# Mutating a nanobody against a Bacteroidota amidase

The target was an N-acetylmuramoyl-L-alanine amidase from Bacteroidota.

Target sequence: MRGINYIAVHCSATQPNAKVSAIQNYWRQQLGWKSPGYHVIVEAGGNAVELLPIDQVSNGVAGYNSQTINICYIGGIDADGKPKDTRTCAQKLTLLRYLTAWRKKFPNAKIQGHRDFPKVSKACPSFDAKTEYKDV

Starting nanobody, numbered sequentially along the chain: QVQLVESGGGLVQAGGSLRLSCAASGSTFRILVMGWYRQAPGKERELVAAINLIDGYTYYADSVKGRFTISRDNAKNTVYLQMNSLKPEDTAVYYCAARDYDTGEKYWGQGTQVTVSS

Backbone model:
Amino acid sequence: MRGINYIAVHCSATQPNAKVSAIQNYWRQQLGWKSPGYHVIVEAGGNAVELLPIDQVSNGVAGYNSQTINICYIGGIDADGKPKDTRTCAQKLTLLRYLTAWRKKFPNAKIQGHRDFPKVSKACPSFDAKTEYKDV
Amino acid sequence: QVQLVESGGGLVQAGGSLRLSCAASGSTFRILVMGWYRQAPGKERELVAAINLIDGYTYYADSVKGRFTISRDNAKNTVYLQMNSLKPEDTAVYYCAARDYDTGEKYWGQGTQVTVSS
């Protein structure tokens, strides 16, 4: 198992009802990625889609990927493209379930949002994940 | 730096159609939503239509629903606004807009005049 120092929380920057396939197509077509951007994506209804085993590297946070597990909720913006915390109650519960389980497995890992990484000027995940999950 | 170039405006009779284009260039990789605003003389600039470049989700103002269609060509970094069944009240300067999701910076084109005559 690779060494895990971070558990990163993301949003997809899409409408909450976006399909996982549309997001994966964007990664492949527009960004040229050969691996998923996240290990787990959480749909608006709370269903978790596991895209990549956590022992493999995903493309979530440039410069940190080898040491990071990445989880994403579908959503994160309004119609004008402004950051918005669109997490449904079901998504909040599923996120907390995964983060709690991974925290037990990797007790020294930091849970934080993409925007909380050094030299990152990002709005992702459109809420303050570092503060919200500090006691997990 | 993102630059937006509109084209396709002009004069058209009521009931007619126009297609606007907006090509984005520069550092476009953080531009995830693009759209069209319009401003008639003496009025505030209003959002007309927007499209999310990731999932294709579209938004329309109530005044244009069913008449206007926004679409995208991600390979060309271009969005289009097809305007059908045009009315005199659609007369305005139409501005292409894009928002950098991460910085919040909003980019505007120079605008293209659409004039709908009776």

All structures and binding outcomes described here were predicted by computation, and none was measured.

1. R99W, in CDR3, was predicted to be strongly deleterious. The arginine had made a salt bridge and a hydrogen bond to target D80, the latter to its backbone, while lying against G81 and K82. Tryptophan could not replace the charge pairing, which may be why the variant had no reliable placement on the target.

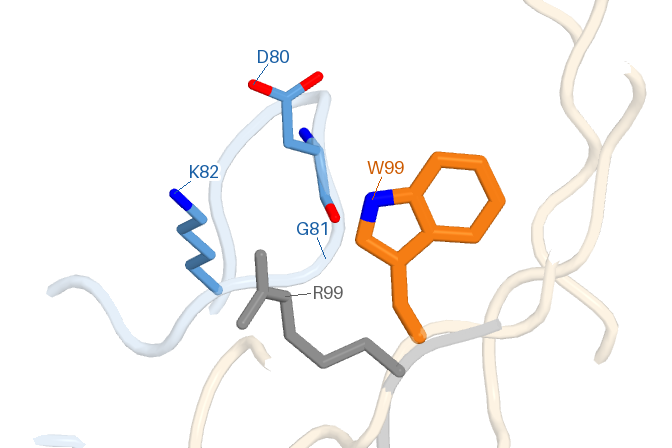
R99W beside target D80, G81 and K82, with the old side chain gray, the new one orange and target residues blue. Here and below, any dashes link polar atoms that lie close in one sampled model; the discussion ignores those that don't recur across predictions.

2. T103I, also in CDR3, was predicted to be neutral, so the starting design remained the incumbent. Threonine and isoleucine both only grazed target S121, suggesting that this side chain mattered little. A new hydrogen bond from the backbone of binder N74 to target Q30 brought no evident advantage.

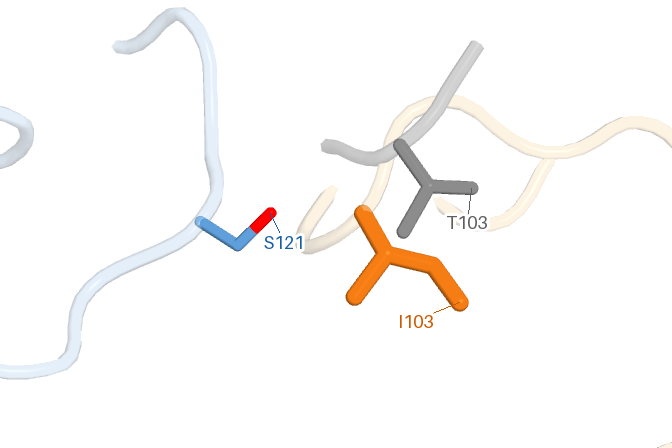
T103I beside target S121.

3. D102F and G104D together gave a far better predicted binder, which became the incumbent. Binder D102 had formed a salt bridge with target K122 and a hydrogen bond to the A123 backbone. In a shifted pose, the new D104 lay against K122 and took over the A123 bond, while F102 settled on target L31 and W33. The CDR1 backbone at T28 and I31 gained hydrogen bonds to target Q30 and Y26, respectively, and binder Y101 met Y26. Binder R30 left the like charge of target K122, and binder Y37 lost its bond to target D80. CDR3 seemingly gained a hydrophobic anchor while keeping a polar one, though neither mutation was tested alone.

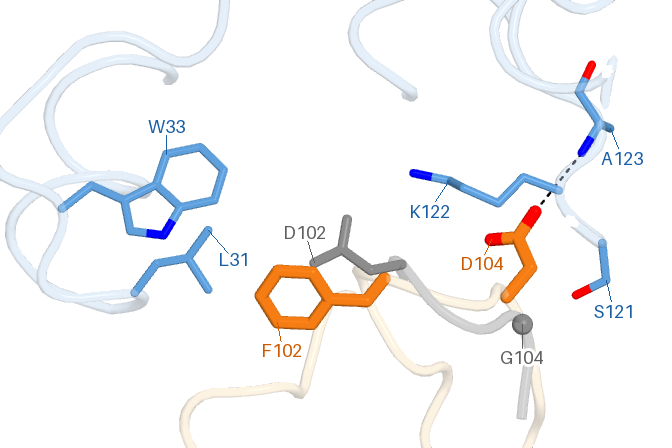
D102F and G104D with target L31, W33, K122 and A123, the old binder overlaid on the new pose.

4. With L32A in CDR1 and D55E in CDR2, the modelled interaction got much weaker. Alanine lost the leucine's marginal contact with target A13 and Y26. Glutamate, like aspartate, touched target T14 and A18 and hydrogen-bonded to the Q15 backbone. These small differences did not explain the loss or show which mutation caused it.

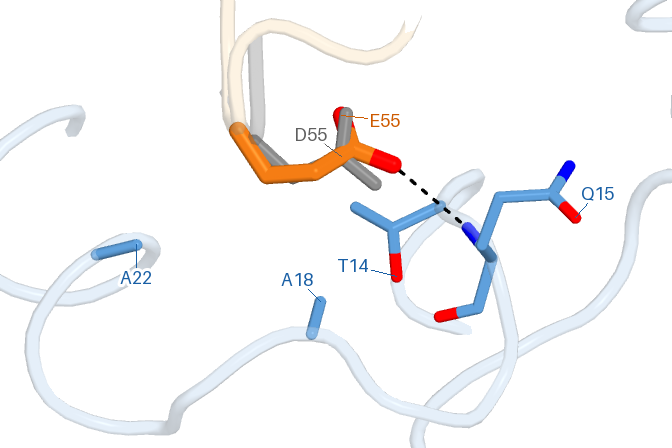
D55E among target T14, Q15, A18 and A22.

5. Y59F with D104N was expected to hurt badly. Without its hydroxyl, binder residue 59 kept target A79 but lost D80, while N104 left target K122 and A123 for P83. The pose shifted, restoring some starting contacts around target D80 and G81 but giving up the CDR1 backbone bonds to Y26 and Q30. Removing the negative charge beside K122 was a plausible cause, but could not be separated from Y59F.

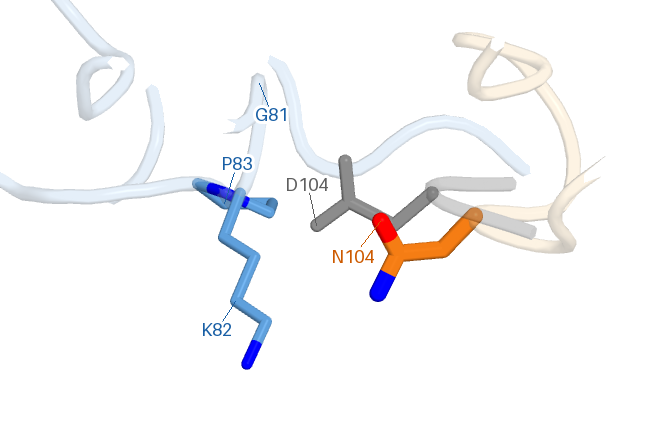
D104N with target G81, K82 and P83, the old binder overlaid on the new pose.

6. F29S, in CDR1, made a far poorer predicted binder. The phenylalanine had only brushed target Y26, Q30 and L31, and serine still brushed Y26. Yet the pose moved much as in trial 5, losing both CDR1 backbone bonds and the contact of binder Y101 with target Y26. The effect was probably indirect, perhaps through the shape of the loop.

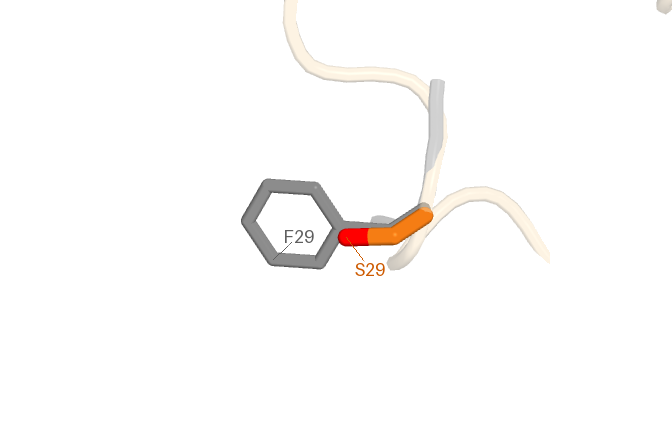
F29S, with the old binder overlaid on the new pose.

7. I54F, in CDR2, was predicted to be highly deleterious. Isoleucine had nestled between target T14 and the helical residues I23 and Y26, whereas the variant could not be placed with confidence. Both side chains are hydrophobic, so the larger, rigid ring was probably a poor fit for the space.

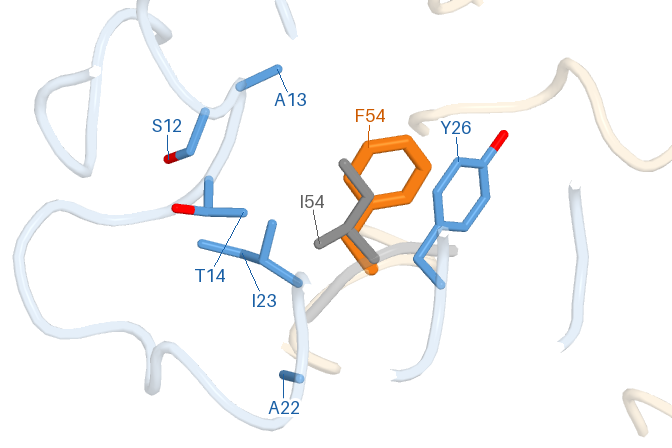
I54F among target A13, T14, I23 and Y26.

8. Combining I54V with Y101F greatly weakened the modelled interaction. In the incumbent, binder Y101 had rested on target Y26 and L31, with its backbone hydrogen-bonded to K122. The variant lacked only a methyl group at 54 and a hydroxyl at 101, yet no dependable pose emerged. Either deletion, or both, could have been responsible.

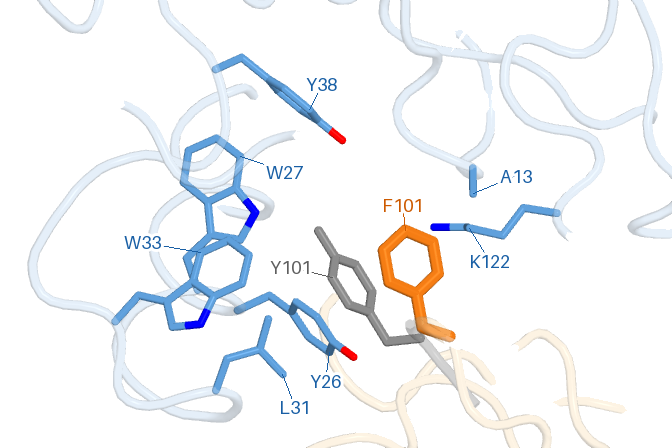
Y101F with target Y26, W27, L31 and K122, the variant overlaid on the earlier pose.

9. N52D, in CDR2, was expected to hurt severely. The asparagine had hydrogen-bonded to the backbone of target A13, and with aspartate the binding mode became uncertain. Aspartate has nearly the same shape but cannot donate a side-chain hydrogen bond, and its charge was probably costly so close to the target backbone.

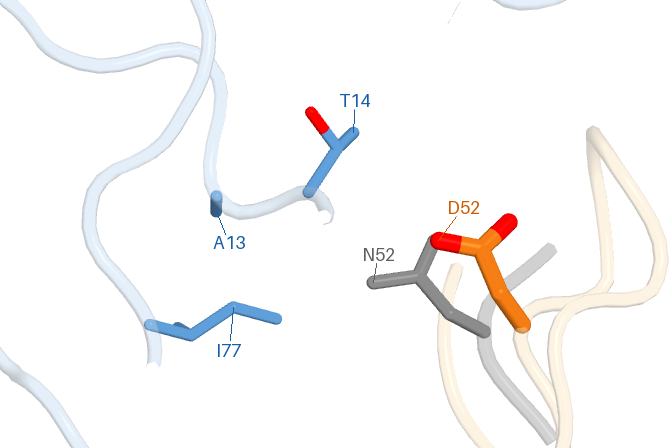
N52D with target A13, T14 and I77, the variant overlaid on the earlier pose.

10. The CDR2 pair Y57S and Y59F yielded a much poorer predicted binder. Serine still touched target Q15, and F59 again kept A79 but lost D80. The pose shifted, and the CDR1 backbone bonds to the target helix disappeared. Y59F had now featured in two large losses, which cast suspicion on the missing hydroxyl without isolating it.

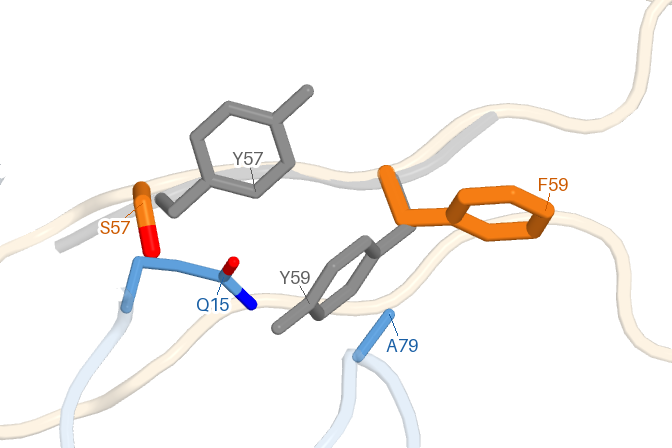
Y57S and Y59F with target Q15 and A79, the old binder overlaid on the new pose.

11. L53I with I54Y was predicted to be strongly deleterious. Binder L53 had leaned on target Y26, next to the site filled by I54, and the variant found no convincing pose. Given trial 7, an aromatic ring at 54 was the likelier cause, although β-branching at 53 may have contributed.

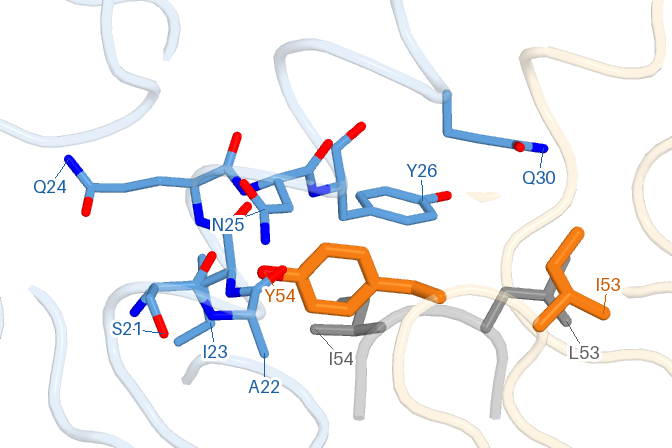
L53I and I54Y with target A22, I23, Y26 and Q30, the variant overlaid on the earlier pose.

12. After N52D and I54L, the modelled interaction was far weaker. There was no trustworthy pose in which to follow the former contacts with target A13, T14, I23 and Y26. N52D had done comparable damage alone, so this trial said little about leucine at 54.

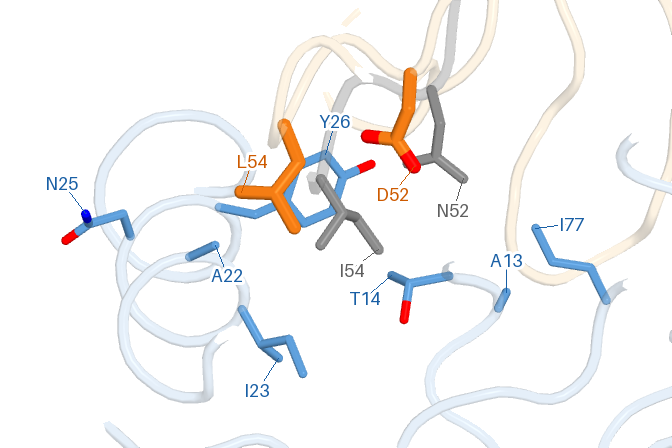
N52D and I54L with target A13, T14, I23 and Y26, the variant overlaid on the earlier pose.

13. L53F was expected to help, and it joined D102F and G104D in the incumbent. The phenylalanine actually made less contact with target Y26 than leucine had. Elsewhere, binder R30 gained a hydrogen bond to the backbone of target Q30 and contact with L31, while binder T28 lost its bond to Q30. The benefit may therefore have come from an adjustment of neighbouring CDR1.

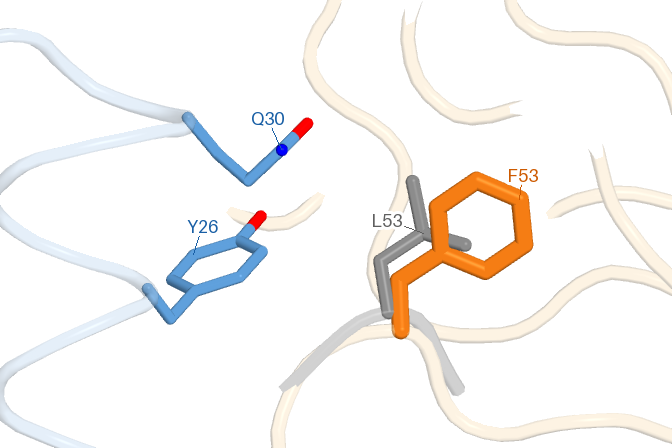
L53F beside target Y26 and Q30.

14. N52H left the modelled interaction essentially unchanged and was not kept. Histidine exchanged the hydrogen bond to the target A13 backbone for one to the A79 backbone, and lay against Q15, I77 and A79. Binder T103 lost its backbone bond to target S121. The A13 bond thus appeared replaceable, which pointed to charge or the lack of a donor as aspartate's problem.

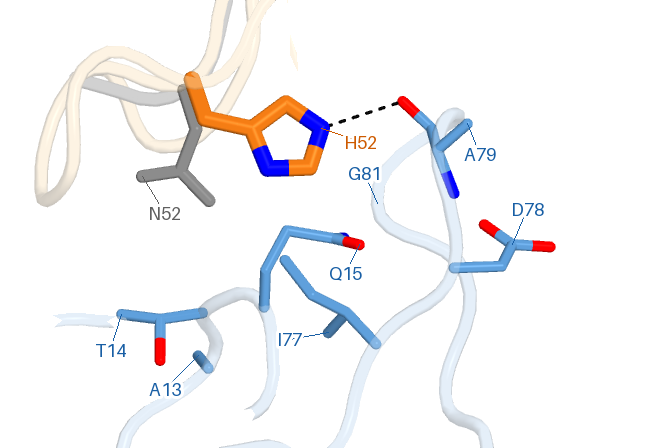
N52H among target A13, Q15, I77 and A79.

15. F29R and V33S, both in CDR1, were together predicted to be beneficial and were carried forward. Binder F29 by now had no consistent contact, whereas R29 hydrogen-bonded through its backbone to target Q30 and also bonded to the backbone of target L31. Serine gave up the valine's contact with target G81. Binder T28 regained its Q30 bond, and F53 and Y59 settled on target Y26 and D80, respectively, while binder R30 lost its recent contacts. Arginine's long, polar side chain may have suited the end of the helix in a way serine at 29 had not, but its share of the gain was not isolated.

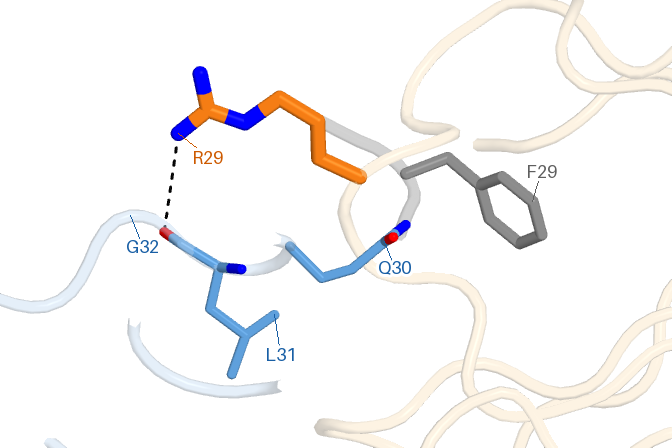
F29R with target Q30, L31 and G32, the old binder overlaid on the new pose.

16. R30I produced a poorer predicted binder. Isoleucine sat against target L31, where arginine had only skimmed Y26 and L31. However, target Q30 lost its hydrogen bonds to the binder's T28 and R29 backbones and to framework R72. The added hydrophobic contact apparently did not repay the loss of that network.

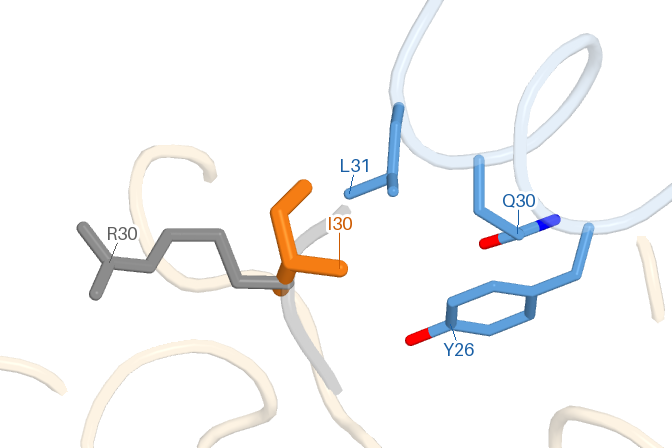
R30I beside target Y26, Q30 and L31.

17. F102W was expected to hurt, and the incumbent stood. Phenylalanine had touched both target L31 and W33, but tryptophan kept only W33. Binder T103 and D104 also lost their hydrogen bonds to target S121 and A123, suggesting that the larger ring displaced the adjoining stretch of CDR3.

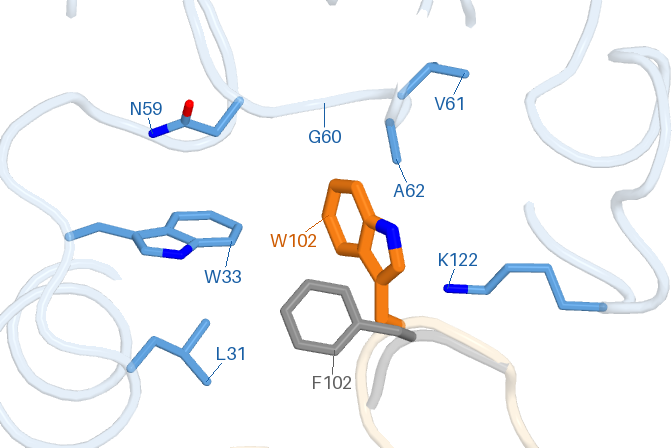
F102W with target L31, W33 and K122.

The best design was the incumbent from trial 15, carrying F29R, V33S, L53F, D102F and G104D. It was a far better predicted binder than the start, with a confidently modelled interface.

Final sequence: QVQLVESGGGLVQAGGSLRLSCAASGSTRRILSMGWYRQAPGKERELVAAINFIDGYTYYADSVKGRFTISRDNAKNTVYLQMNSLKPEDTAVYYCAARDYFTDEKYWGQGTQVTVSS

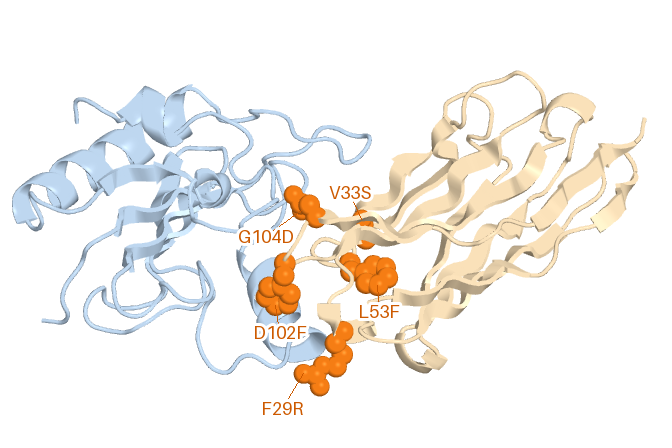
The final complex, with the target pale blue, the binder pale orange and the side chains that differ from the start as orange spheres.

For this target, the predictions favored a binder that covered the hydrophobic residues Y26, L31 and W33 and secured the surroundings with hydrogen bonds. In CDR3, that meant tyrosine at 101, which also bonded to target W27, phenylalanine rather than tryptophan at 102, and aspartate at 104 beside target K122 and A123. In CDR2, they favored an uncharged hydrogen-bond donor at 52, phenylalanine at 53 and isoleucine at 54, with D55, Y57 and Y59 retained against the target loops. In CDR1, they favored arginines at 29 and 30, with the backbone positioned to bond to target Y26 and Q30.

The single mutations that the predictions argued against were tryptophan at 99 (tested only in the starting design) or 102, serine at 29, isoleucine at 30, aspartate at 52 and phenylalanine at 54. Extra hydrophobic bulk was no general route to stronger predicted binding, and was best avoided where it cost the hydrogen bonds around target Q30, S121 and A123.